Mutating a nanobody against a DUF7704 domain-containing protein from Pleosporales

Target sequence: MTPSYTRIPNFYRLFFTYLDPLICVWGASMDFFLPSLVLSSHIPSPPVPDQGHIMVLTQRGGGMLDFGIVSAVLLRYTDDVNIWSIVQVACLTVDLAYYWSAWRVLGGQGRLSPGAWRAEDWASLGITVFAGAVRAAFLMGVGFGKEEGVKGVKGVKRQ

Starting nanobody (numbered sequentially along the chain): QVQLVESGGGSVQPGESLRLSCQASGRIFSFIRWAWYRQAPGKQRELVARIDEDGDAEYGDSAWGRFTISRDNTRNTVYLQMTSLNVEDTAVYYCNGLQKGIIPFRGDFSYWGRGTQVTVSS

The two are predicted to dock like this:
Amino acid sequence: MTPSYTRIPNFYRLFFTYLDPLICVWGASMDFFLPSLVLSSHIPSPPVPDQGHIMVLTQRGGGMLDFGIVSAVLLRYTDDVNIWSIVQVACLTVDLAYYWSAWRVLGGQGRLSPGAWRAEDWASLGITVFAGAVRAAFLMGVGFGKEEGVKGVKGVKRQ
Amino acid sequence: QVQLVESGGGSVQPGESLRLSCQASGRIFSFIRWAWYRQAPGKQRELVARIDEDGDAEYGDSAWGRFTISRDNTRNTVYLQMTSLNVEDTAVYYCNGLQKGIIPFRGDFSYWGRGTQVTVSS
């Protein structure tokens, strides 16, 4: 029987060290420089950004850069599956907060039905749901190699 | 990617000794258990020795009294000192490392080397 290695599948490596950080940087850039566009993601005819919007989105953009740096740099630095898992749990809390905010905003607009969703709604939800699904799959071990069936140990003795 | 690399295999005569080494490559903290397994042609893989994080070693029947497992956590390496080798010890020797998982529903992670050939013949 040939042994196999347990390793992080290349899909997760590519997604979490390249794609997810790029999404974070892109999102942060919009938070910093395009608040009207950010507000329009789930609000048709959004309000003109006020000082409260600028303050909160600037801080949210900083948070997105934080996760982007951790995902791009720390996950290239180490292959420790436990460290990777901690990063995904942390990022998943941000995804959950997003789903809650979308539920509150779309619900207040009477637009929870997918038939009422604009392209902007589908794009934002779709990207975030996909990323959240990838994190959940990683945490559940989807796509990792199985440990070879270990044959029964005969006569294990302490020395 | 994490990879276990065995070394020290080769051909020896009966009664001689060999020392196998296995080192984890990649950025991994430590294993809670190291083990050596072997697989002779036509036979199932069998445990040779294992050593836990406290340094407590356990040996299979075929290795007891002749082989010694040890670990060096600073080099992330496990060793197998084999003495009084005989022809029945001819096999491919594989190292194995177990990393404790911190996600409650997922369990621990096992890593395997590619194996190193040990041949004992006169």

All structures and outcomes here are model predictions, and none has been checked in the lab.

The first mutant carried I103F in the nanobody's CDR3. The starting design could not be placed reliably on the target, so I103 had no assignable contacts. The mutation was computed to be favorable, and the mutant became the parent sequence. F103 lay against the target's helical residues S85, I86 and V89, suggesting that a broad aromatic ring suited this largely nonpolar patch.

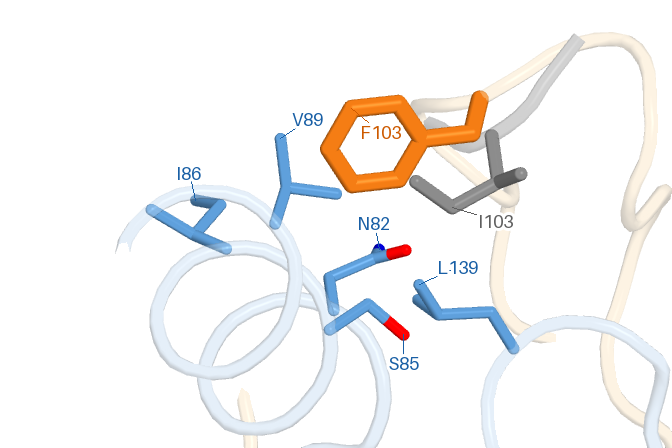
I103F near target S85, I86 and V89, with the old side chain gray, the new one orange and target residues blue. Dashes in these pictures mark polar contacts in a single prediction; the text counts only contacts that most of the models share.

Next came R27K in CDR1, Y59I in CDR2 and S110F in CDR3. R27 had touched target Y77 and T78, Y59 target R158, and S110 target E147. This mutant was superior by the score and became the parent. K27 hydrogen-bonded to target Y77, I59 paired backbones with target K157, and F110 packed on target P3 while bonding through its backbone to S4 and T6. Gripping both ends of the target chain may have helped, though no mutation was isolated.

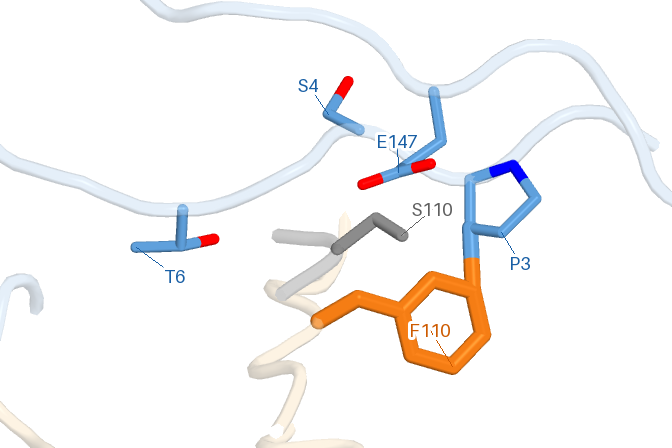
S110F with target P3, S4, T6 and E147.

I59Y, F103I and F105P were then combined. I59 had contacted target K157 and Q159, F103 the S85 patch, and CDR3's F105 target L139. The calculation strongly disfavored this mutant. No dependable binding mode emerged, perhaps because CDR3 gave up aromatic surface while proline constrained its backbone.

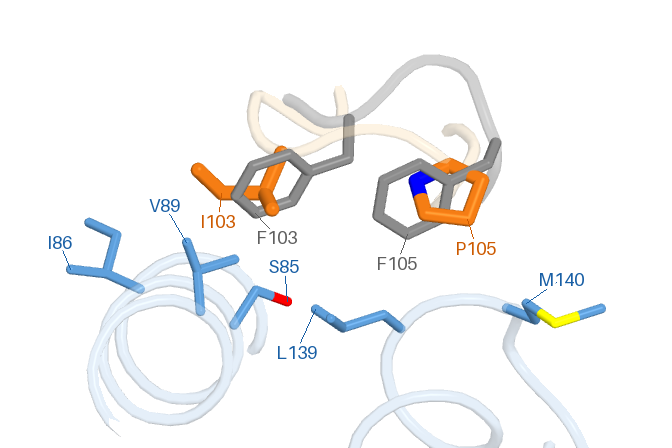
F103I and F105P with target S85, I86, V89, L139 and M140.

Another mutant joined K27R, I59Y, F105G and F110S. The old residues had met target Y77, K157, L139 and the N-terminal segment, respectively. It was expected to be a much weaker binder, and its placement was uncertain. Glycine removed nonpolar packing and probably loosened CDR3, but the reversions could have mattered too.

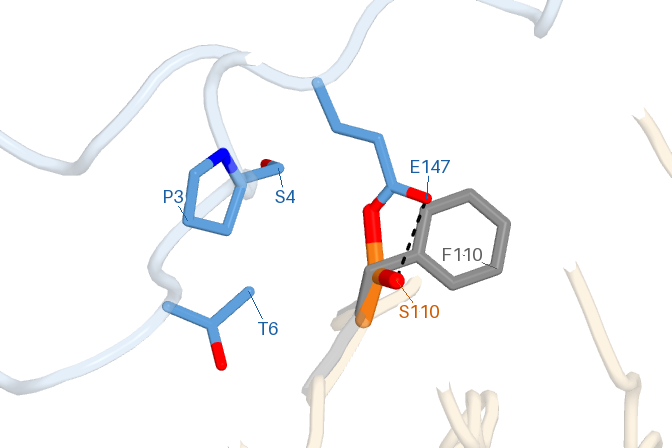
F110S beside target P3, S4, T6 and E147.

R50N, I59P and F103Y followed. CDR2's R50 had made no lasting contact, whereas I59 had paired with target K157 and F103 had covered the S85 patch. The set was computed to be highly unfavorable, leaving no trustworthy complex. Proline lacks the amide hydrogen used in backbone pairing, and tyrosine's hydroxyl may have suited the nonpolar patch poorly.

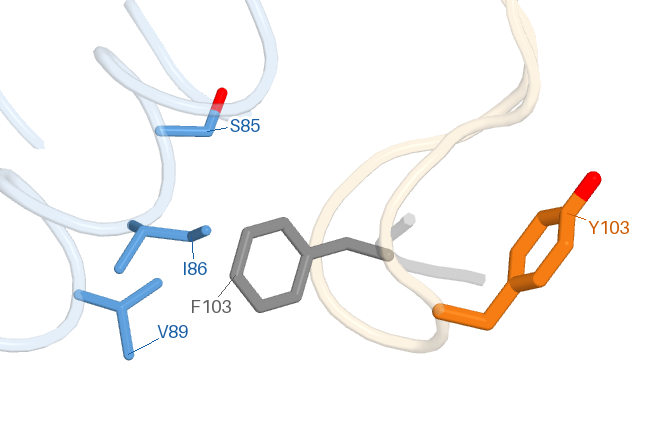
F103Y with target S85, I86 and V89.

I59L was tried with the CDR3 mutations R106S, F109Y and Y111R. I59 had contacted target K157 and Q159, while R106 had bonded to target F138's backbone and rested on G141 and F144. F109 had packed on target T6 and V81, and Y111 on T6. The mutant was inferior by the score. The pose shifted, and although L59 kept its contacts and Y109 bonded to target D80, S106 and R111 only grazed the surface. Lost CDR3 packing, plus K27's separation from target Y77, may have outweighed the gains.

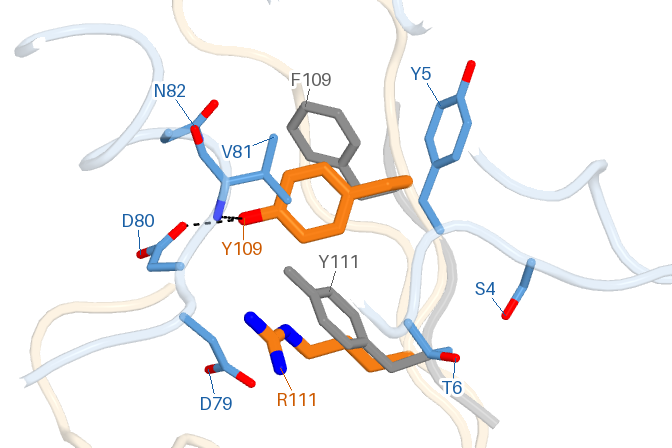
F109Y and Y111R with target T6, D80 and V81.

G101P, F103I and F110S all fell in CDR3. G101 had brushed target N82, F103 had covered the S85 patch, and F110 had held the target's N-terminal segment. The calculation disfavored them. P101 added no contact, I103 touched target S85 and L139 instead of reaching I86 and V89, and S110 turned to target E147. Reduced aromatic packing was a plausible cause.

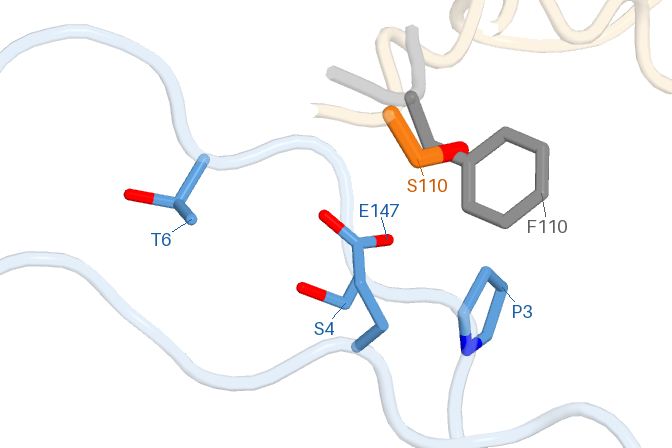
F110S alongside target P3, S4, T6 and E147.

The next mutant had E53S, G101Y and F109L. CDR2's E53 had lacked a stable partner, G101 had skimmed target N82, and F109 had packed on target T6 and V81. It was expected to be a stronger binder and became the parent sequence. S53 stayed unengaged and L109 preserved the packing. Y101 lay on target V81 and S85 and hydrogen-bonded to S85 and the L139 backbone. Tyrosine probably contributed by bridging these helical segments with its ring and hydroxyl.

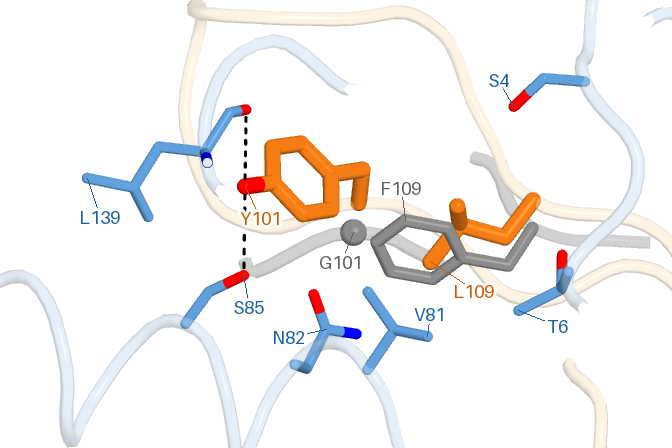
F109L and G101Y with target T6, V81, S85 and L139.

On that parent, I59Y, Y101G and F105L were made. I59 had contacted target K157 and Q159, Y101 had bridged target S85 and L139, and F105 had packed on target L139 and M140. The result was far inferior by the score. Y59 retained the contacts and L105 still touched target M140, but G101 barely reached target N82, making the missing tyrosine the leading suspect.

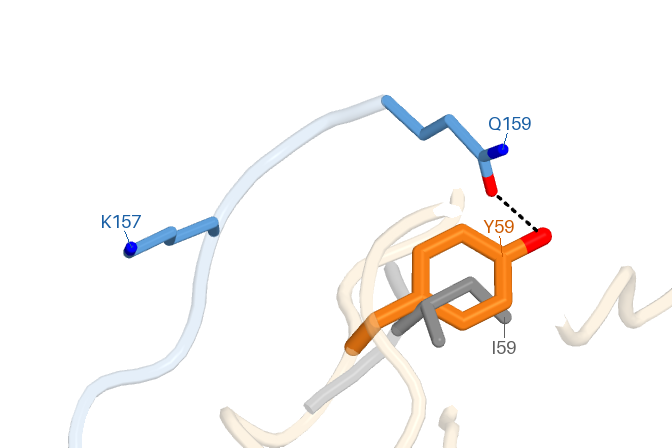
I59Y with target K157 and Q159.

K27R, Y101G and F103L came next. K27 had contacted target Y77 and T78, while Y101 and F103 had flanked target S85. This combination was heavily disfavored by the calculation. R27 only grazed target D80, G101 made little contact, and L103 touched target S85 and L139 but not I86 or V89. F110 also lost its bonds to target T6, so the damage apparently spread beyond the mutated sites.

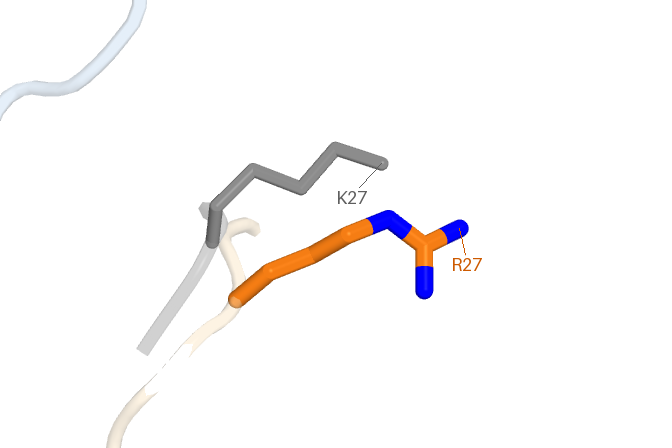
K27R, with the old binder laid onto the new pose and no target residue close enough to draw.

K27I and Y101G were also tested with I102K. Besides K27's hold on target Y77 and Y101's bridge, this involved CDR3's I102, which had packed on target N82 and I86 and bonded to N82 through its backbone. A much weaker binder was predicted, with no reliable docking. A charged lysine beside target I86 may have compounded the loss of tyrosine.

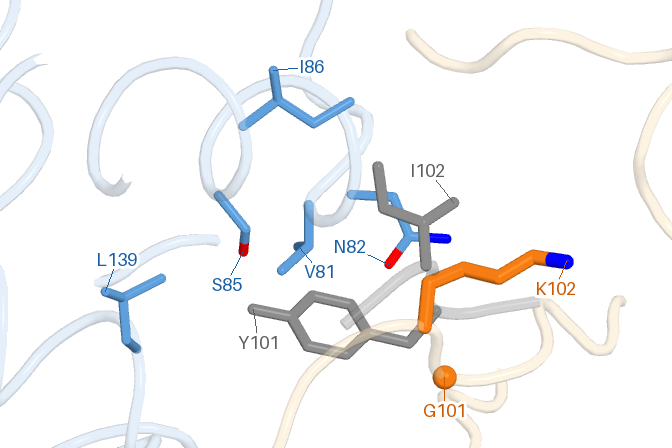
Y101G and I102K with target V81, N82, S85, I86 and L139.

F29K was made alone in CDR1, where F29 had packed on target I83 and formed a backbone bond to D80. It was computed to be roughly neutral, and the parent was kept. K29 had no persistent contact, implying that the phenylalanine had contributed little.

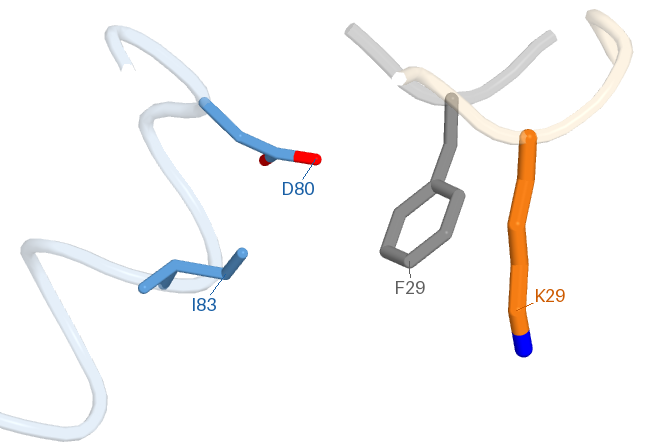
F29K with target D80 and I83.

E58Y, R106Y and L109T formed the following mutant. CDR2's E58 had rested on target V156, R106 on target M140, G141 and F144, and L109 on target T6 and V81. It was markedly inferior by the score and could not be positioned with confidence. Threonine offered less nonpolar surface, and tyrosine may have fitted poorly where flexible arginine had lain, but the cause remained unresolved.

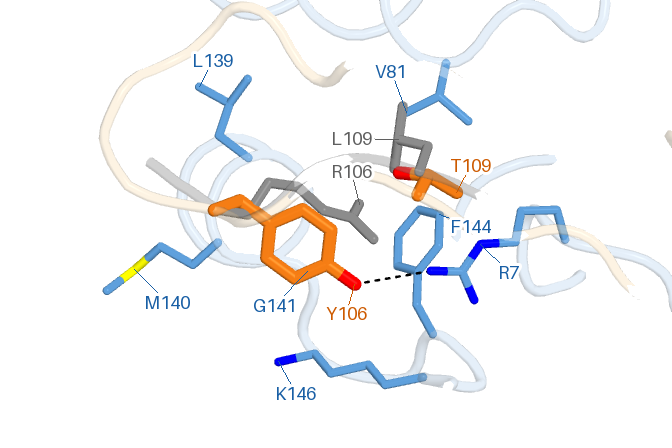
R106Y and L109T with target V81, M140, G141 and F144.

I28Y, F29I and I32N in CDR1 were combined with F105L. I28 had touched target D80, F29 target D80 and I83, and F105 target L139 and M140, while I32 had no regular partner. The calculation favored this mutant, which became the parent. Y28 packed on and hydrogen-bonded to target Y77, and K27 gained bonds to target R76 and D79. I29 barely met target D79, N32 stayed unengaged, and L105 kept target L139. A better-seated CDR1 was the likeliest explanation.

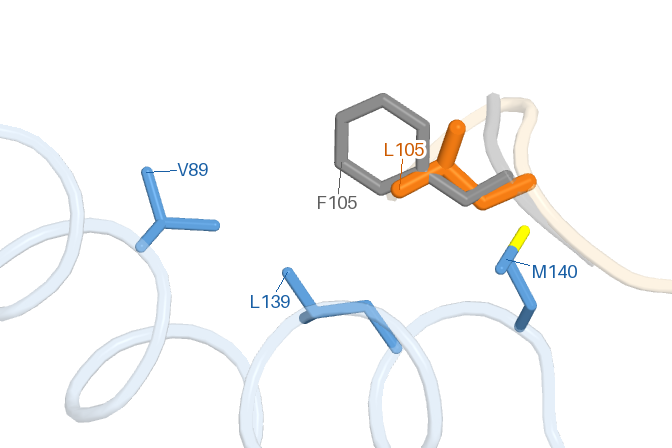
F105L with target V89, L139 and M140.

D56R, G107A and Y111V followed. CDR2's D56 had formed a salt bridge with target R158, CDR3's G107 had no steady contact, and Y111 had packed on target T6. They were computed to be very unfavorable. R56 and A107 found no partner, V111 only brushed target S4 and E147, and K27 lost bonds and approached the like-charged target R13. Reversing the charge facing target R158 probably hurt, as did the lost ring.

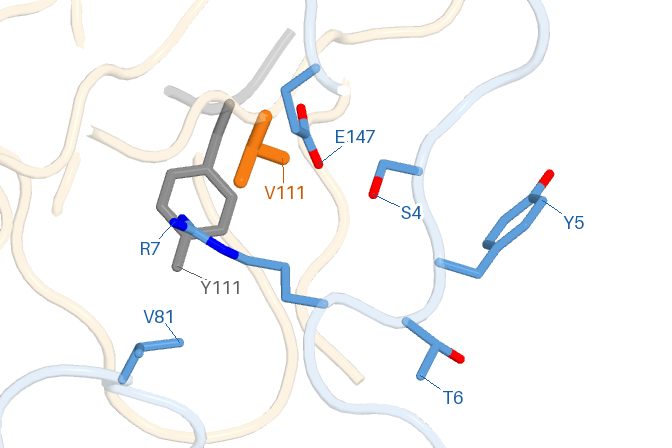
Y111V with target S4, T6 and E147.

Y28I, I59Y, Y101G and F110S restored starting residues. Y28 had engaged target Y77, I59 target K157, Y101 target S85 and L139, and F110 target T6. The mutant was expected to bind much more weakly. Y59 and S110 kept the backbone bonds, but I28 moved to target D80 and G101 scarcely touched target N82, pointing to the lost tyrosines at 28 and 101.

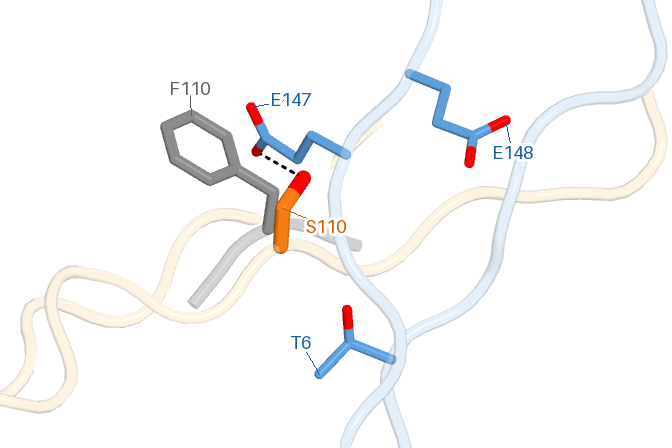
F110S with target T6, E147 and E148.

The best design was therefore the mutant that introduced I28Y. It carried R27K, I28Y, F29I, I32N, E53S, Y59I, G101Y, I103F, F105L, F109L and S110F, was far superior to the start by the score, and had a confidently predicted interface.

Final sequence: QVQLVESGGGSVQPGESLRLSCQASGKYISFNRWAWYRQAPGKQRELVARIDSDGDAEIGDSAWGRFTISRDNTRNTVYLQMTSLNVEDTAVYYCNGLQKYIFPLRGDLFYWGRGTQVTVSS

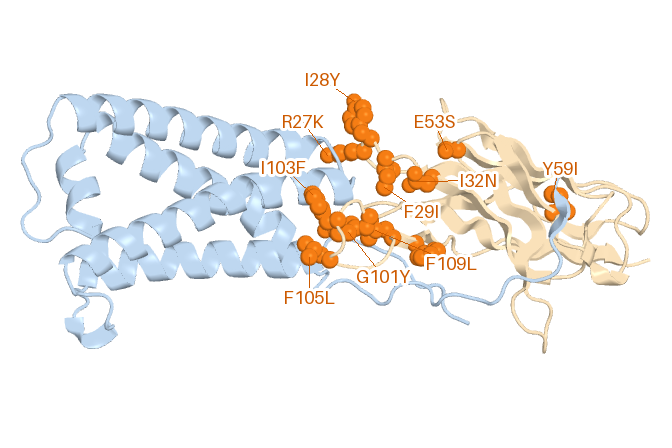
The whole final complex, with the target pale blue, the binder pale orange and side chains differing from the start as orange spheres.

Overall, the predictions favored a CDR3 that covered the target's helical surface from V81 to V89 and around L139. Phenylalanine at binder position 103 had the only isolated gain. Tyrosine at 101 supplied packing and hydrogen bonds, and every mutant that removed it fared much worse, though always with other mutations present. Nonpolar residues at 102, 105 and 109 completed this surface, with leucine sufficient at the latter two, while R106 reached target M140 and E147.

Around that core, the predictions favored binder K27 and Y28 near target Y77, F110 and Y111 along target T6, and an acidic D56 facing target R158. Binder I59 paired backbones with the target's C-terminal strand, as leucine and tyrosine also could, and position 29 appeared tolerant. The mutations to avoid, judging from combined mutants, were shrinking the aromatics at 101, 103 or 111, placing proline at 59 or 105 or glycine at 105, and adding positive charge at 56 or 102.